The site on this DNA-deoxyinosine glycosylase posed a problem of mixed chemistry. A binder had to cover leucine, isoleucine and phenylalanine side chains while accommodating nearby charges of both signs and exposed backbone groups, which are costly to bury without a hydrogen-bonding partner.

Target sequence: MTDHEKLDHGFGPFIPEHPKYLFLGTFPSVKSREQQFYYGHPQNIFWRLLADIFQDDRPESLAQKKAFLAKHGVAVYDVIESCEIIGSSDSSIRNIVPTDIESLVQAHGIERIIVNGRLAEKIFHQYHPKLKAYYVPSSSPANAAMTYDTKLKQWTKAVLGEDHD

Starting sequence of the 75-residue minibinder: QLSPEEREERANELEDETERAFDGSDRALEEMAEEIREFIREVSGDRGIRHELLLLLYFLETELRERRRRAAASQ

Structure prediction before any mutation:
């Protein structure tokens, strides 16, 4: 008997009624699975960055976060929908199923895709080479190499564009 | 020996270091892969953290294979 574990996303995308932006990570972390929502680690700066970009109050509760995303037309998901882990002592990843980002963008009229981190960017380009996405440095808690202000500048450019007035 | 919180923190550190290593040398990626493999062995009983690390390792090793293929083709 070969050990086999299927690992799926678990809670799916958040898509407000009128999305404009789609933010993509890689796959739910342990913390995200526990909370059943995105970017819930207390030290993750996703919410701080978007609050500064949109010049709005930082949401704290789950209800406030969902309302904040809806207010600013922000959808959130990941680039991997499922994968399999095969083996017991020499475990390996198999059968990665990428998220069907093409269908999501078309169904909801998403205008701009933002990939959060280099890993999400590489996976996105591997599976969606015809789609345009804007890279942003990861909002993760361990990314201490870049100052907040430098990161905010890059995030603002990706979200609002260089031509944005 | 590590608490659940410490394991999560270390996994986040490895993810961040790997993010930076994608812009670095083959040696940097090779060293990251070995660190991740070692930590996977240390956290084998924590399935959630192990799954995160296995996924990270998979894409890191894919990048290394691509770089080595390109280097061999251009020698």

The binder initially used two helices. Helix 1 lay against target R118, L119 and the loop around A142, while helix 3 covered the hydrophobic patch formed by target F27, I80, I85, I93 and I96, with salt bridges to target E5 and K122 at either end. All structures and binding effects here were calculated with a model, and none was measured. Each trial made replacements in the running best, initially the starting design.

## Trial 1: positions 23, 52 and 58

D23Q, E52W and Y58F together were predicted to be harmful. Q23 still touched target R118 but could not supply the aspartate's salt bridge. W52 lay against target F27, giving up the glutamate's hydrogen bond to the backbone of target V30, while F58 kept the tyrosine's contacts. The new aromatic contact apparently did not repay the lost polar ones.

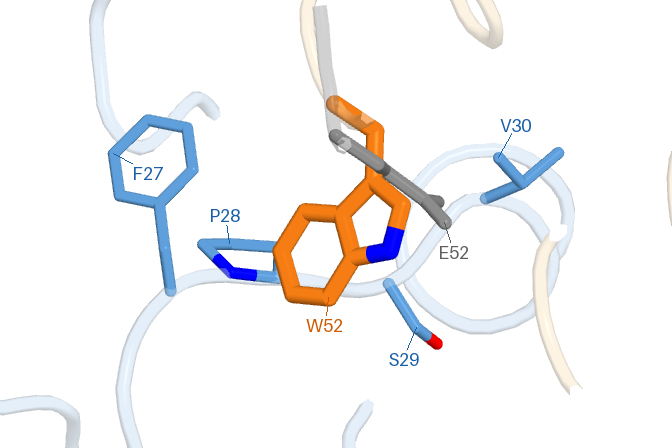
E52W beside target F27, S29 and V30, with the old side chain gray, the new one orange and target residues blue. Each close-up shows one of several predicted models, with close polar atoms joined by dashes; the text goes by what most predictions agree on, which may be fewer bonds.

## Trial 2: positions 22, 47 and 56

F22G, R47Q and L56M were expected to leave affinity about the same, so the running best stayed. Glycine removed the ring covering target R118, L119 and K122, Q47 lost the salt bridge to target E5, and position 56 remained peripheral. The binder shifted, bringing its F59 against target R118 and K122, which may have compensated.

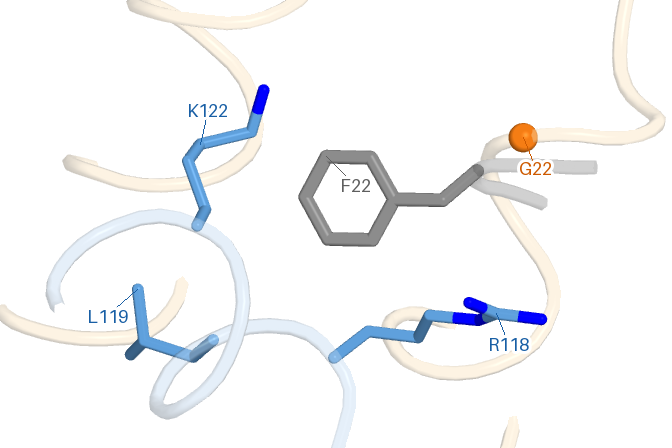
F22G with target R118, L119 and K122.

## Trial 3: positions 16, 19 and 54

The combination of D16F, E19Y and L54R was predicted to be severely harmful. The binder could no longer be placed reliably, so its new contacts were unknown. D16 had hydrogen-bonded to the backbone of target N143, E19 to that of target R118 and L119, and L54 had rested on target I85, S91 and I93. Any of these bulky substitutes could have been responsible.

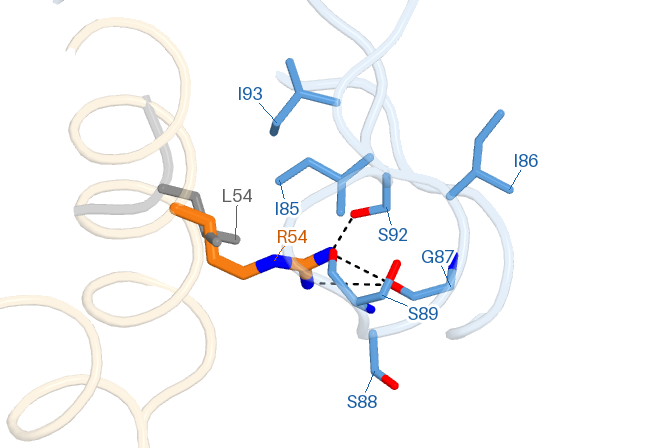
L54R near target I85, S92 and I93.

## Trial 4: positions 13, 50 and 58

A reduction in affinity was expected from E13V, R50G and Y58E. Position 13 had hardly reached the target, but G50 forfeited both a salt bridge to target E5 and a hydrogen bond to target S91. E58 lost target I96 and set a carboxylate against target I93, probably a poor substitute for an aromatic ring.

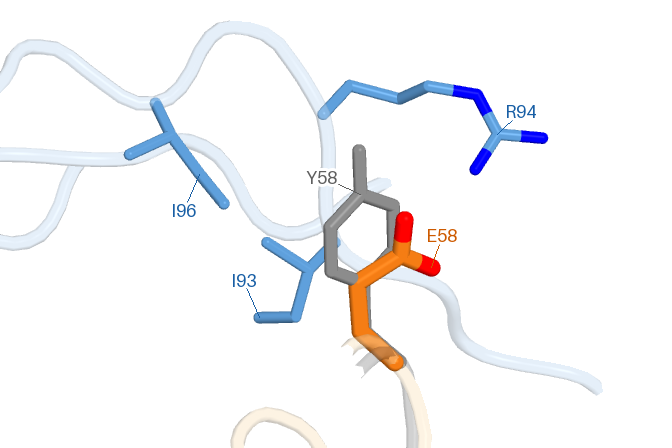
Y58E with target I93, R94 and I96.

## Trial 5: positions 8, 55 and 63

E8V, L55Y and E63D were predicted to be very harmful. Position 8 remained marginal, and D63 kept the salt bridge to target K122. Y55 added target L7 and C83 to the leucine's neighbors, target F27, I80 and I93, while binder R50 lost its salt bridge. Despite touching more, the large, hydroxyl-bearing ring may have fitted this hydrophobic pocket badly.

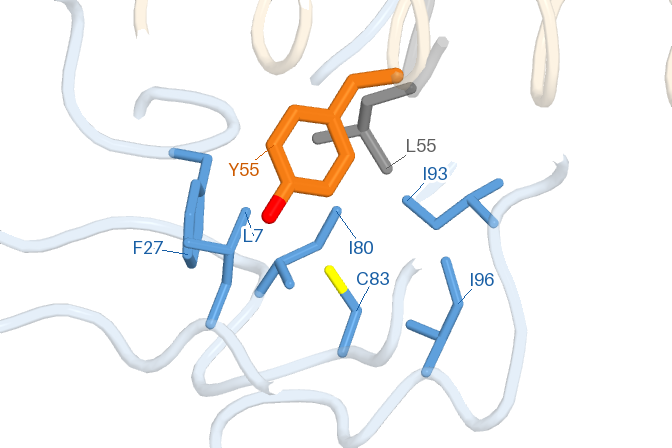
L55Y among target L7, F27, I80, C83 and I93.

## Trial 6: positions 16 and 55

The pair D16E and L55I was predicted to be harmless, though not an improvement. E16 stayed against target A142 without the backbone hydrogen bond to target N143. I55 kept target F27 and exchanged target I80 and I93 for C83. The pocket seemed to accept a differently branched hydrocarbon of the same size.

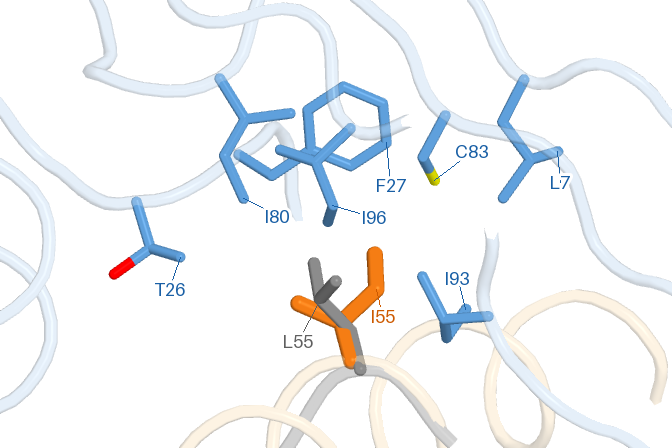
L55I among target F27, I80, C83 and I93.

## Trial 7: positions 13, 16 and 55

With E13D, D16N and L55A, affinity was expected to fall sharply. D13 was clear of the target, and N16 only grazed target S140 and P141. A55 scarcely reached target I93, and binder F59 lost target L119. An underfilled pocket was a plausible cause, although the loop contacts had weakened too.

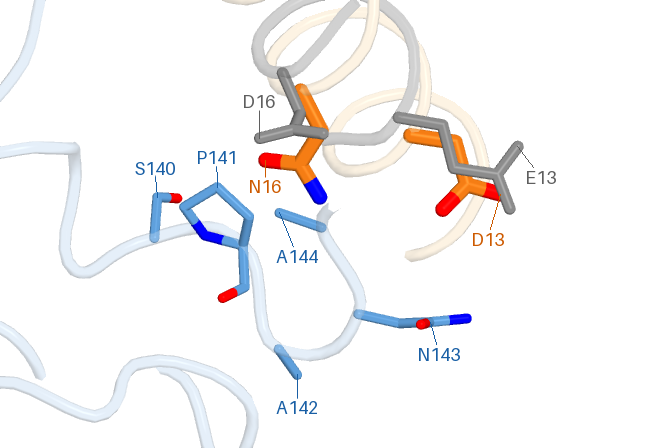
D16N and E13D beside the target loop from S140 to A144.

## Trial 8: positions 8 and 22

E8D with F22K was predicted to be harmful. Position 8 stayed at the fringe, but K22 replaced the ring's contacts with a positive charge near target R118, and binder D23 lost its salt bridge to that arginine. Since a design with glycine here had been tolerated, repulsion seemed a better explanation than the missing ring.

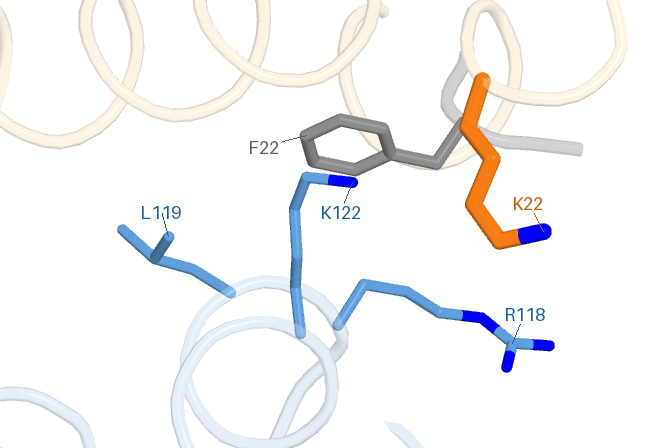
F22K with target R118, L119 and K122.

## Trial 9: positions 19, 52 and 56

A large loss of affinity was expected for E19R, E52K and L56I. Both glutamates had accepted hydrogen bonds from the target backbone, a role that arginine and lysine side chains cannot fill. R19 also brought like charge against target R118, and K52 left the interface. The contact I56 gained with target L119 was evidently too little to compensate.

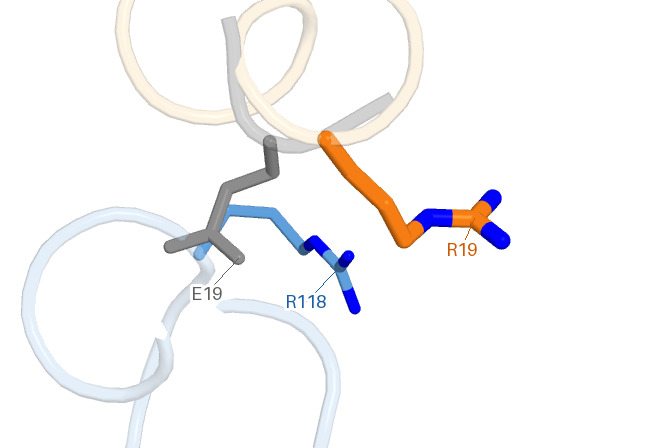
E19R beside target R118, with the old binder superimposed on the new pose.

## Trial 10: positions 13, 16 and 55

E13L, D16K and L55T were predicted to be highly harmful. No dependable binding arrangement emerged, leaving no new contacts to inspect. Threonine would offer the hydrophobic pocket a smaller, more polar side chain, and lysine would reverse the charge beside target N143, but their effects could not be separated.

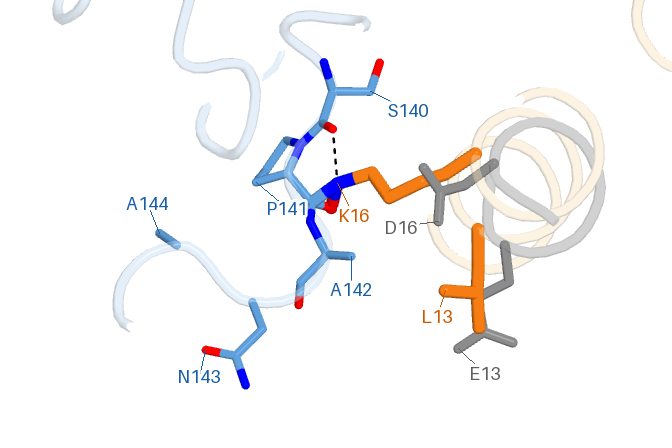
D16K and E13L near target S140, A142 and N143.

## Trial 11: positions 47 and 55

R47H and L55F were expected to reduce affinity. H47 lost the salt bridge to target E5, although that loss had been tolerated in trial 2. F55 kept the leucine's partners and added target C83, while binder E19 lost its bond to the backbone of target L119. Even without a hydroxyl, a ring may have been too bulky here.

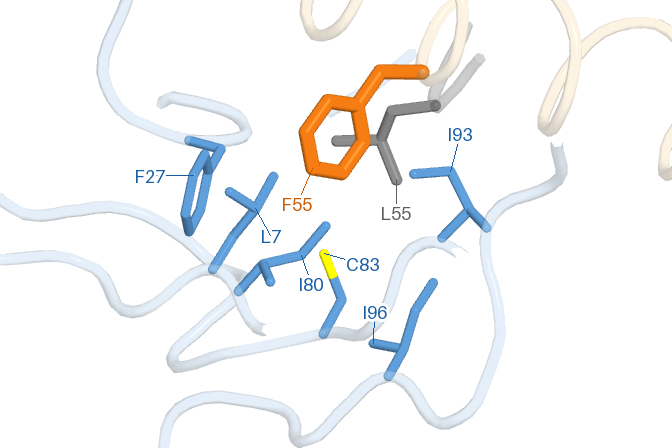
L55F among target F27, I80, C83 and I93.

## Trial 12: positions 13, 52 and 54

Taken together, E13K, E52Q and L54V were predicted to be harmless, and the running best was unchanged. K13 only brushed target A142, as the glutamate had, and Q52 kept just a faint contact with target V30. V54 lost target S91 but still covered target I85 and I93, perhaps the more important part of that position's job.

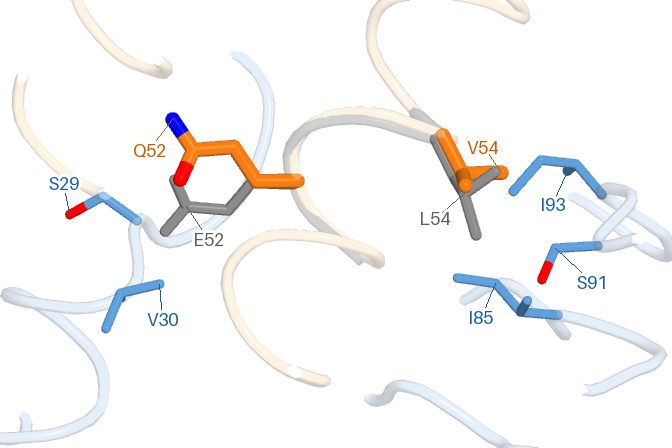
L54V and E52Q with target S29, V30, I85, S91 and I93.

## Trial 13: positions 50 and 55

Affinity was expected to drop steeply with R50E and L55Y. Reversing the charge at 50 removed the salt bridge to target E5 and left only a glancing contact with target S91. Y55 again added target C83 to its neighbors. Both tyrosine designs had fared very poorly, but both had also lost the R50 salt bridge.

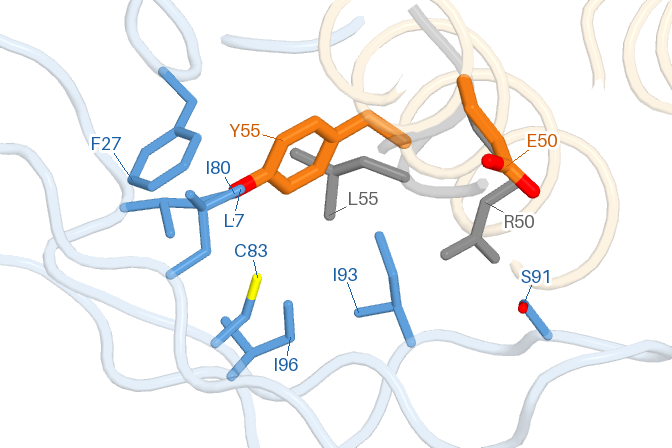
L55Y and R50E with target F27, I80, C83, S91 and I93.

## Trial 14: positions 20, 62 and 63

R20V, T62S and E63D were predicted to be helpful, and all three entered the running best. V20 gave up target A145 and lightly touched target N143, position 62 stayed off the interface, and D63 preserved the salt bridge to target K122. Binder D16 gained a hydrogen bond to target S140. Shortening residue 20 may have let helix 1 settle against this loop, but the contacts explained little.

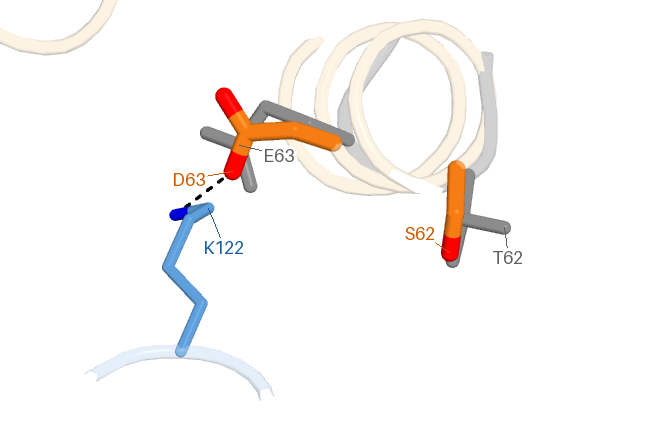
E63D and T62S with target K122.

## Trial 15: positions 51 and 52

H51N and E52Q were expected to enhance affinity, and both were carried forward. N51 retained the histidine's hydrogen bond to target E5 and its contacts with target L7 and I85. Q52 kept the backbone bond to target V30, and binder E8 gained one to target K31. A neutral amide can accept such a bond at less cost in shed water than a carboxylate, though E52Q had been part of a neutral result in trial 12.

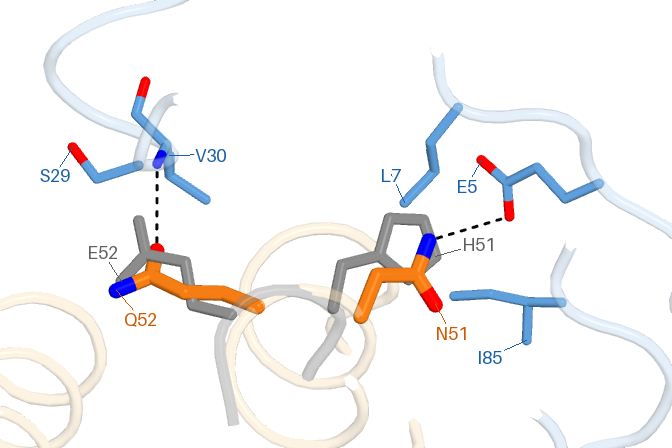
H51N and E52Q with target E5, L7, S29, V30 and I85.

## Trial 16: positions 55, 59 and 63

L55I, F59V and D63E were predicted to be helpful and gave a new running best. I55 added target C83 to F27 and I93. V59 released target I80 and I96, kept L119 and I123, and gained K122, whose salt bridge persisted with the restored E63. Binder E19 and L56 now pressed against target L119, suggesting that removing the ring allowed a closer fit, although no replacement was tested alone.

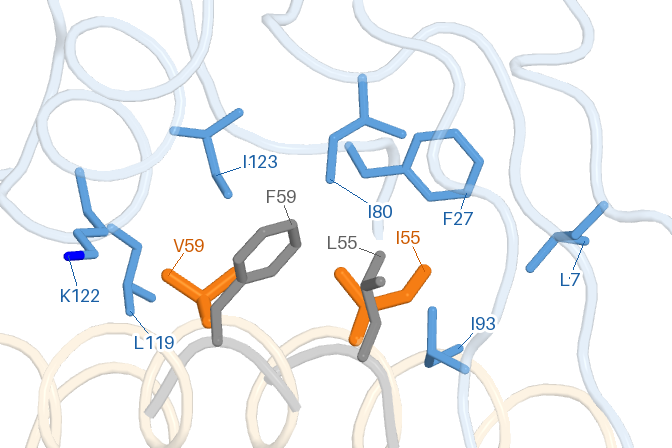
F59V and L55I with target F27, I80, I93, L119, K122 and I123.

## Trial 17: positions 16, 19 and 22

Little change in affinity was expected from D16G, E19Q and F22M, and they were not kept. G16 lost the hydrogen bond to target S140. Q19 preserved the backbone bonds to target R118 and L119, and M22 covered the same residues as the ring. Accepting hydrogen bonds thus seemed to matter more at 19 than carrying a charge.

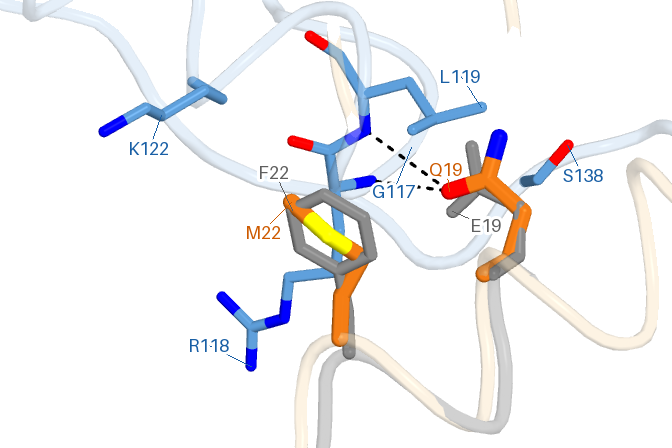
E19Q and F22M with target G117, R118, L119, K122 and S138.

## Trial 18: positions 9, 16 and 59

E9D, D16G and V59I were predicted to be harmless but brought no gain, so the running best stood. D9 lost the glutamate's hydrogen bond to target H41, and G16 again lost the bond to target S140. I59 additionally reached target T26, while binder L54 slipped off target I85. Either these changes balanced or each mattered little.

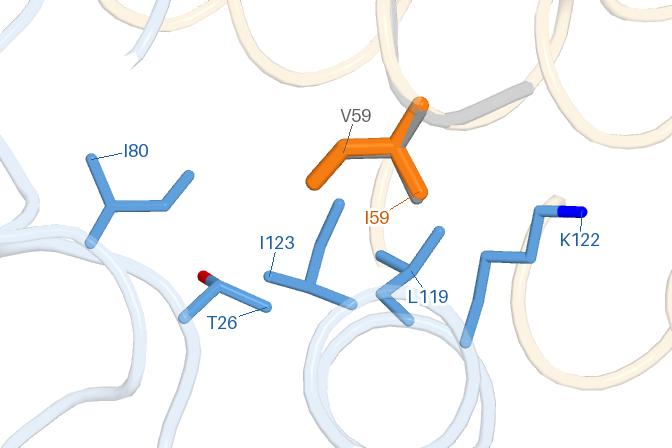
V59I among target T26, I80, L119, K122 and I123.

## What this target wants from a binder

The best design overall came from trial 16 and differed from the start by R20V, H51N, E52Q, L55I, F59V and T62S. Its interface was modelled with confidence, and it was predicted to bind far better than the starting design.

Final sequence: QLSPEEREERANELEDETEVAFDGSDRALEEMAEEIREFIREVSGDRGIRNQLLILLYVLESELRERRRRAAASQ

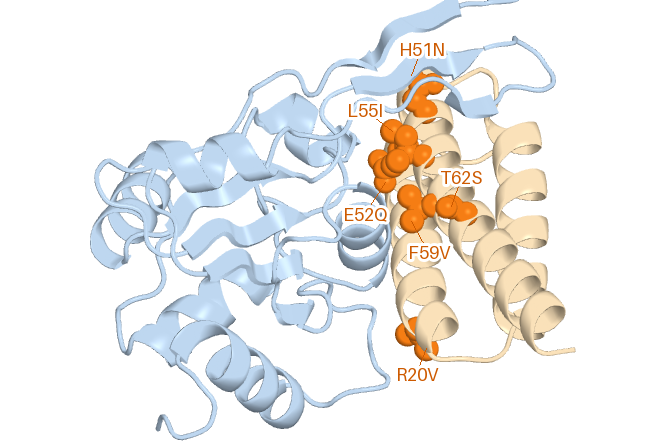
The final complex, with the target pale blue, the binder pale orange and side chains that differ from the start as orange spheres.

The predictions favored a hydrophobic face of moderate bulk on helix 3: leucine or valine at 54, leucine or isoleucine at 55, and valine or isoleucine at 59, with Y58 retained over target I93 and I96. Position 55 appeared especially selective, since every design with an aromatic, alanine or threonine there fared worse.

Around that face, they favored hydrogen-bond acceptors, glutamate or glutamine, at 19 and 52 for the target backbone, and asparagine at 51. The best design paired R47 and R50 with target E5, D23 with target R118, and E63 and E66 with target K122. Position 16 tolerated aspartate, glutamate or glycine, and position 22 phenylalanine, methionine or even glycine.

The changes to avoid, by these predictions, were positive charge at 19 or 22 near target R118, large aromatic or basic residues at 16, 19 and 52, charge at 54 or 58, and loss of R50. Because replacements always came in groups, each of these preferences remained an inference.